# Design review: a minibinder against a phage tail protein

The binder covered a largely helical surface on a tail protein from an unclassified Caudoviricetes phage, possibly one domain of the full protein. One target helix offered mostly nonpolar side chains bordered by charged ones, with a short helix and loop beside it and a proline-rich stretch near the N-terminus completing the site.

Target sequence: MKPVPLPTPIKRTPGPEGEDRDVKEVTFREPKGGDLRGFETIAILRMDYNAHRTLIPRICPQVTANDIDAMDPKTLLALQTEVVGFFVE

Starting binder, 73 residues: SEEQLRRIARRLARLLVRVYYRLRGEPPGDDEEEVIAAIARARNRALDEGTFSNSGAYPLAERIIRRFERRRS

Modelled complex:
């Protein structure tokens, strides 16, 4: 499991007593063969949006595809960088 | 933070150089660190200008790598 701090937190509805539920850090697990279905690995390496949008929620349950679509580009880049790292480090 | 983003830019530059040469089955050249720095600087300029393209990150890296390669040939 690899922790990834987010440059901008993912907004969430506060708890019943006003608790801050925003996601400030996420945890990735290492991708396995089953996680790679539905796209070419080269698409991940070349930073293709749809490939990353598909893979990230599979290995990081804290992040949905909707979160990715609403995410600022800098925070998304941080996540995409970590994903590429699994394949080349 | 801006420092965090600069660290991400340099790490990504290093990863994309590694991707480029791995796809070719070759080791990086002697100028690898210079190439990484150039790619990171290009991303930092895009940050300063407010122009980001995550899907454009690899094409940018590829163009810069090929520029350095042409200089050598």
């Amino acid at each position: 499991m690899k922790p990834v701090p987010l440059p901008t937190p993912i907004k969430r509805t506060p708890g019943p007593e006003g608790e801050d539920r925003d996601v400030k850090e996420v945890t990735f697990r290492e991708p396995k063969g089953g996680d790679l279905r539905g796209f070419e690995t080269i698409a991940i390496l070349r930073m293709d949006y749809n490939a990353h949008r598909t893979l990230i929620p599979r290995i990081c349950p804290q992040v949905t595809a909707n979160d990715i679509d609403a995410m600022d580009p800098k925070t998304l880049l941080a996540l995409q960088t970590e994903v590429v790292g699994f394949f080349v480090e | 933070s801006e420092e965090q983003l600069r660290r991400i830019a340099r790490r990504l530059a290093r990863l994309l150089v590694r991707v480029y040469y791995r796809l070719r089955g070759e080791p990086p050249g002697d100028d690898e660190e210079e190439v990484i720095a150039a790619i990171a600087r290009a991303r930092n300029r895009a940050l300063d200008e407010g122009t980001f393209s995550n899907s454009g990150a690899y094409p940018l890296a590829e163009r810069i790598i090929r520029r350095f390669e042409r200089r050598r040939s």

All structures and outcomes here came from computation, and none was measured by experiment. Each mutant was made from the running best and compared with it.

## The middle of helix 1 and the start of helix 3

In this binder, Leu12→Lys was predicted to reduce binding sharply. Leu12, on helix 1, had rested against the target's Met47, Leu77 and Thr81, and with lysine there the binder could not be placed reliably. Burying a charge in that mostly nonpolar patch was probably costly, and the starting design stayed.

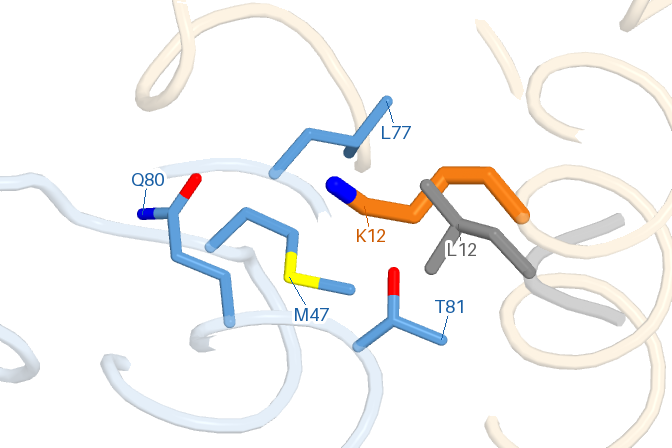
Leu12→Lys, with the old side chain in gray, the new one in orange, and target Met47, Leu77, Gln80 and Thr81 in blue. Each close-up shows one of several predicted models, with close polar atoms joined by dashes; a bond that most other predictions lack is treated as absent in the text.

The computed outcome of Ser55→Asn with Ala57→Phe was a large improvement in engagement, and this helix 3 pair entered the running best. Ser55 had only grazed target Arg46 and Met47, whereas Asn55 hydrogen-bonded to the backbone of target Tyr49. Phe57 met target Met47, as alanine had, but offered more nonpolar surface. Binder Leu16 and Leu47 gained packing, while Leu12 and Asn54 left target Leu77. Either swap or both could have been responsible.

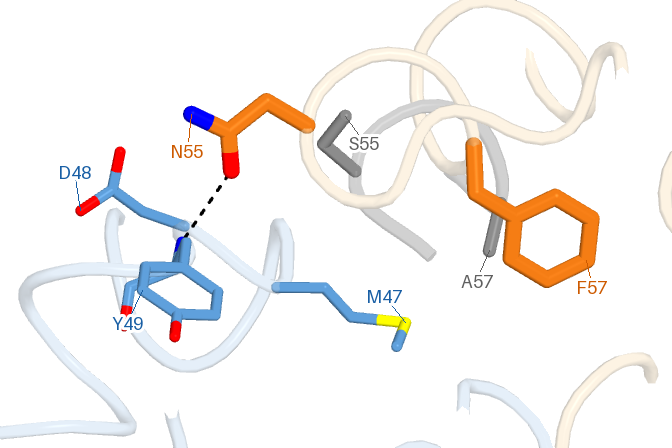
Ser55→Asn and Ala57→Phe, shown with target Met47, Asp48 and Tyr49.

## Helix 2

With Ala46→Lys in place, the binder was predicted to hold the target far more loosely, so alanine stayed. Neither residue touched the target steadily. Binder Leu47 came away from target Pro73 and binder Phe52 from target Leu77, while Leu12 and Asn54 regained their earlier contacts, suggesting an indirect change in how the binder sat.

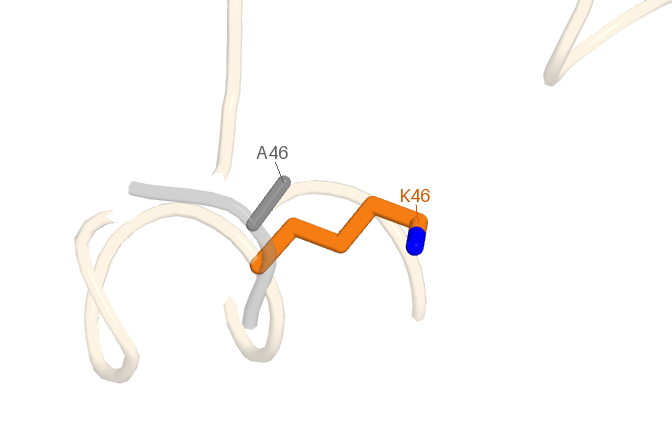
Ala46→Lys, with no target residue near enough to draw.

Ile36→Val was likely an improvement, and it was carried forward. This position also had no lasting contact with the target. Binder Asn54 gained packing against target Tyr49, and binder Arg18 lost it against target Val88, but these shifts did not clearly explain the gain.

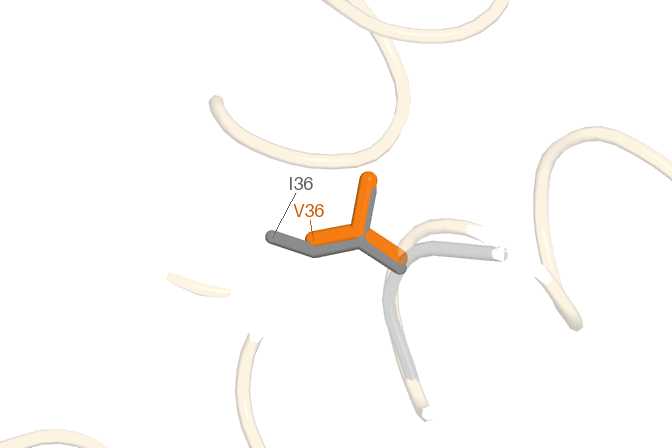
Ile36→Val, with no target residue within drawing range.

## Around target Leu77, Gln80 and Thr81

If tested, Asn54→Pro was expected to come out behind the running best, and it was dropped. On helix 3, proline kept the contact with target Tyr49 but could not make asparagine's hydrogen bond to target Gln80. That loss or a stiffer backbone may have outweighed new packing between binder Phe57 and target Met47.

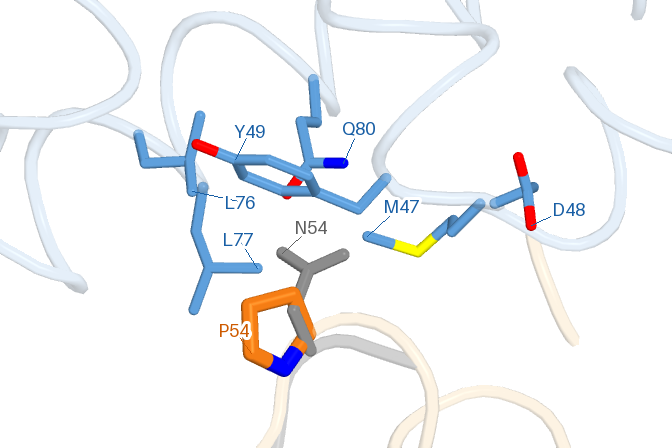
Asn54→Pro, with target residues including Tyr49, Leu77 and Gln80.

Leu12→Ala boosted predicted binding and joined the running best. Leucine had touched target Met47 and Thr81, while alanine lay against Leu77 and Thr81. Among other shifts, binder Ile8 reached target Leu77, and binder Arg43 hydrogen-bonded to the backbone of target Pro73. A small nonpolar side chain may have let helix 1 settle closer, without lysine's bulk or charge.

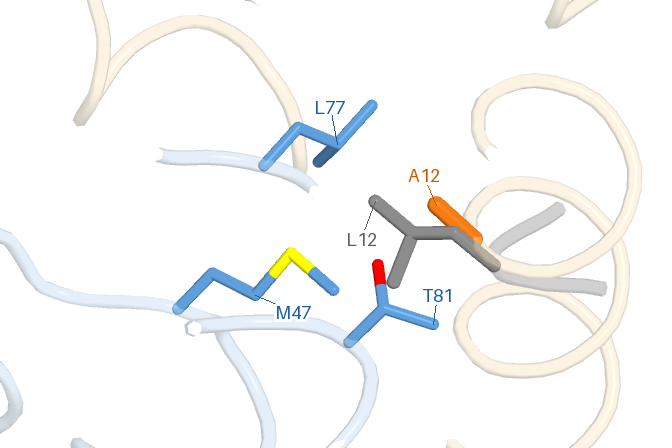
Leu12→Ala beside target Met47, Leu77 and Thr81.

The modelled result of Arg11→His with Ala12→Ile was a heavy loss of engagement, and neither swap was kept. Binder Arg11 had formed salt bridges with target Glu82 and Glu89, and Ala12 had fitted against target Leu77 and Thr81. The mutant gave no trustworthy bound arrangement. Histidine is shorter and mostly uncharged, and branched isoleucine might have crowded the site, but their effects could not be separated.

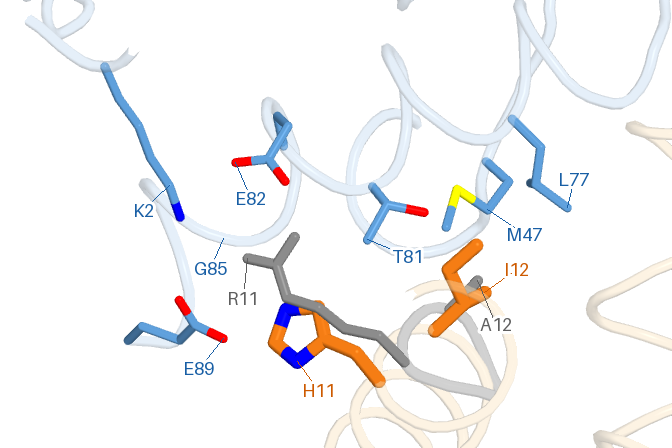
Arg11→His and Ala12→Ile, with target residues including Leu77, Thr81, Glu82 and Glu89.

## Target Ile42, Arg46 and the N-terminal stretch

Carrying Tyr58→Trp, the binder was predicted to bind much as before, and tyrosine stayed. Either ring on helix 3 lay against target Arg46, which suggested that both aromatics suited the spot. Binder Asn54 and Asn55 lost hydrogen bonds to target Gln80 and Asp48 at no evident net cost.

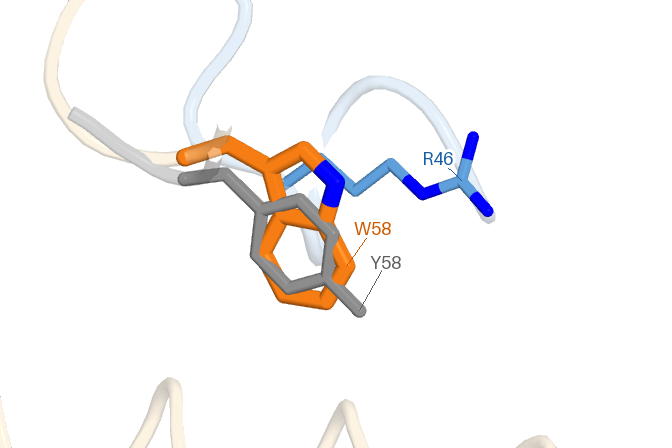
Tyr58→Trp next to target Arg46.

Leu5→Arg was likely a setback and was set aside. Early in helix 1, leucine had touched target Pro7 and Lys74, whereas arginine kept only Lys74. Trading nonpolar contact with proline for a positive charge near lysine was a plausible cause, although binder Asn54 and Asn55 also lost contacts.

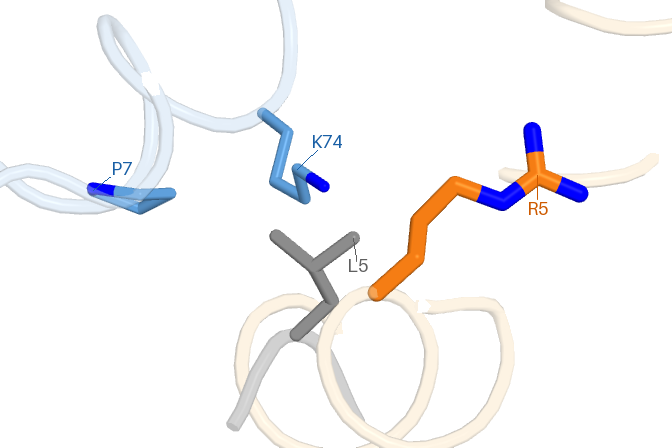
Leu5→Arg with target Pro7 and Lys74.

In a test, Gln4→Glu was expected to finish level with the running best, which kept glutamine. Binder Gln4 had leaned on target Pro7, while glutamate only brushed Pro5 and Pro7. This contact at the tip of helix 1 appeared to matter little.

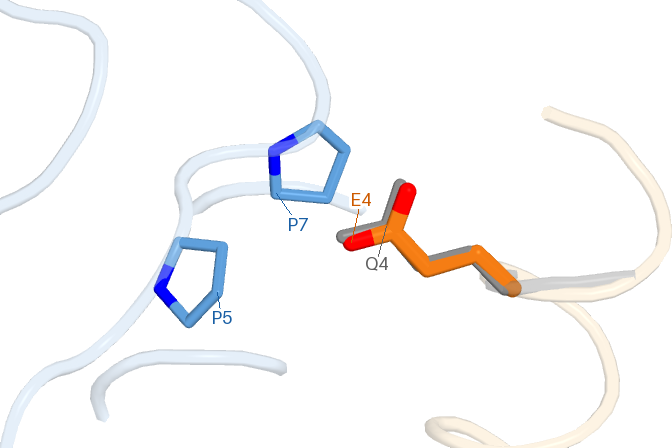
Gln4→Glu near target Pro5 and Pro7.

Leu23→Ala did not appreciably alter predicted binding and was not adopted. At the other end of helix 1, leucine had reached target Ile42, and alanine made no steady contact. That packing seemed dispensable too.

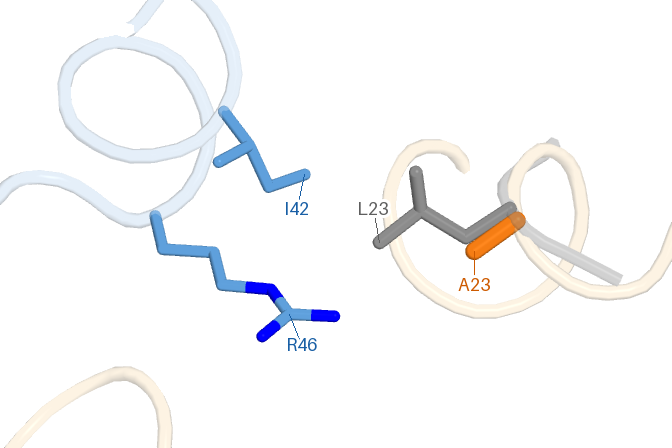
Leu23→Ala, shown with target Ile42 and Arg46.

## Helix 1 along the target's C-terminal helix

The computed effect of Leu15→Ala on engagement was a large loss, so leucine stayed. Binder Leu15 had spanned target Thr81, Val84, Val88 and Glu89, while alanine scarcely reached Val84. The swap that helped at position 12 probably left a gap here, one turn along the helix.

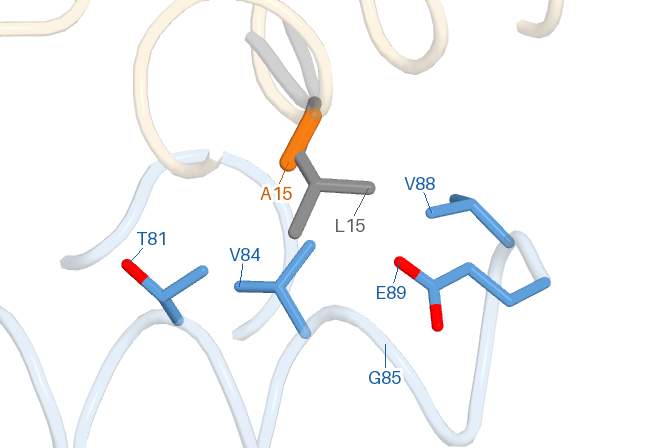
Leu15→Ala facing target Thr81, Val84, Gly85, Val88 and Glu89.

Once Arg22→Leu was introduced, the binder was predicted to hold the target about as tightly as before, and arginine was retained. It had hydrogen-bonded to the backbone of target Phe87 and rested on Val88. Leucine only skimmed Val88, which also lost contact with binder Leu15, so this end of the target helix appeared forgiving.

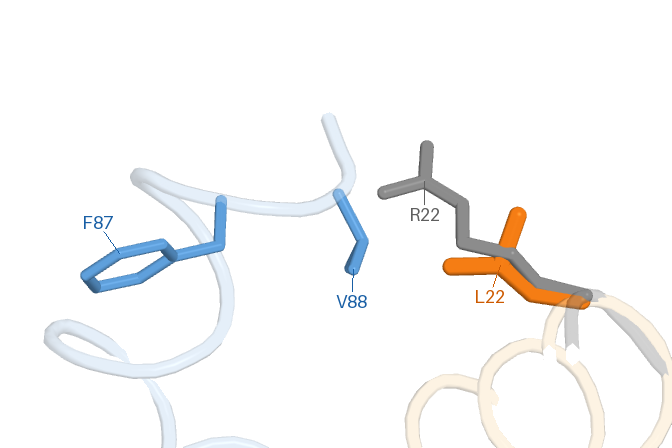
Arg22→Leu beside target Phe87 and Val88.

Ala9→Trp was likely a major setback and was discarded. Binder Ala9 had hardly touched target Leu77, whereas tryptophan pressed against both Lys74 and Leu77. However, binder Gln4, Arg43 and Asn55 lost contacts with target Pro7, Pro73 and Asp48, respectively. The large ring may have made its own contacts by wedging the surfaces apart.

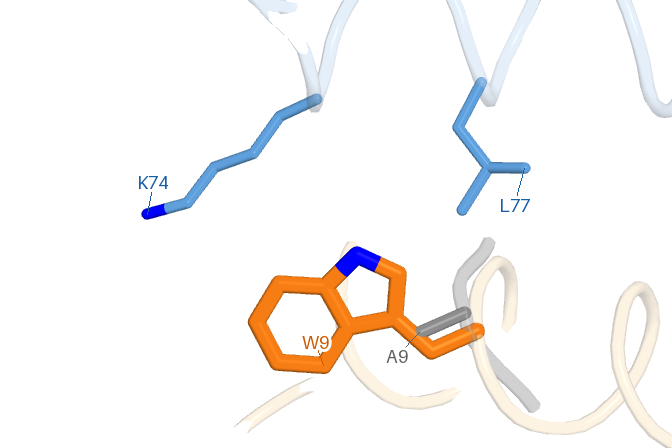
Ala9→Trp with target Lys74 and Leu77.

If tested, Arg11→Pro was expected to fall far behind the running best, which kept arginine. The salt bridges to target Glu82 and Glu89 vanished, leaving faint contact with Thr81, and binder Gln4, Leu5 and Ala12 lost packing. Proline lacks the backbone hydrogen that a helix uses for bonding, so distortion may have mattered as much as lost charge.

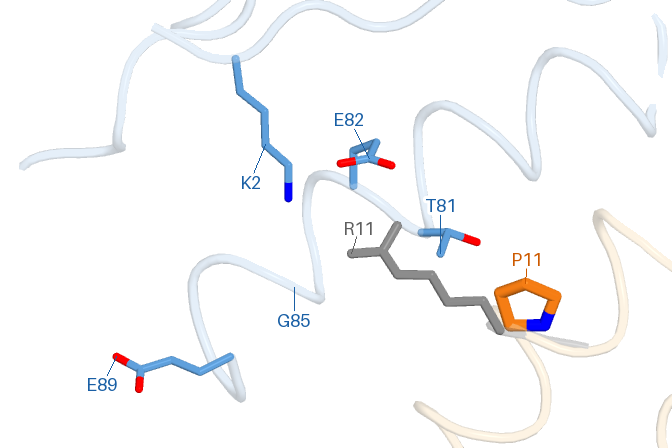
Arg11→Pro, with target residues including Thr81, Glu82 and Glu89.

## Helix 3 against the target loop

Together, Asn54→Asp and Tyr58→Arg were predicted to reduce binding severely, and both were rejected. Binder Asn54 had touched target Tyr49 and hydrogen-bonded to Gln80 and the Met47 backbone, while binder Tyr58 had covered target Arg46. No dependable complex emerged for the mutant. Aspartate's charged side chain cannot donate a hydrogen bond, and arginine could have repelled target Arg46, but neither swap was tried alone.

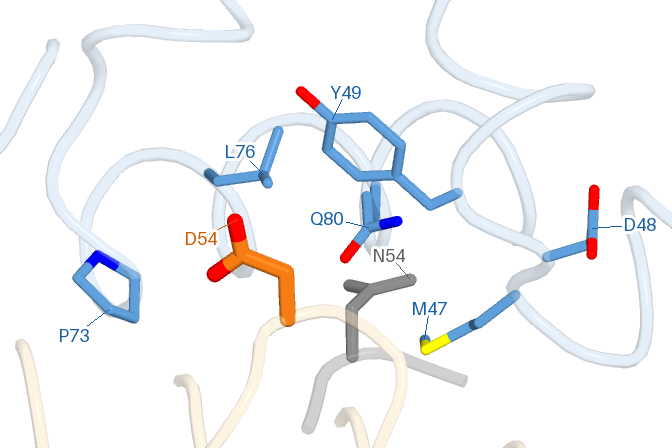
Asn54→Asp, with target residues including Met47, Asp48, Tyr49 and Gln80.

## The whole interface

The best design carried Leu12→Ala, Ile36→Val, Ser55→Asn and Ala57→Phe. It was predicted to bind far better than the start, with a confidently modelled interface.

Final binder: SEEQLRRIARRAARLLVRVYYRLRGEPPGDDEEEVVAAIARARNRALDEGTFSNNGFYPLAERIIRRFERRRS

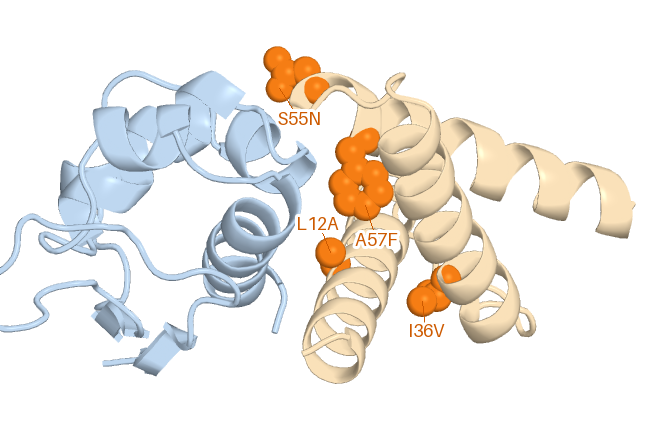
The final complex, with the target pale blue, the binder pale orange and side chains that differ from the start as orange spheres.

The predictions favored a binder helix fitted closely along the target's C-terminal helix. That meant a sizeable nonpolar side chain at binder position 15, arginine at 11 facing target Glu82 and Glu89, leucine at 5 against target Pro7, and small residues at 9 and 12. On helix 3, they favored a hydrogen-bonding asparagine at 54 and the Asn55 and Phe57 pair against the target's Met47 to Tyr49 stretch, and they accepted either tyrosine or tryptophan at 58. Away from the interface, valine was preferred at 36.

Binder positions 4, 22 and 23 tolerated the swaps tried. The predictions argued against lysine at 12 or 46, arginine at 5, bulk at 9, trimming Leu15, and proline at 11 or 54. They also disfavored His11 with Ile12 and Asp54 with Arg58, each judged only as a pair.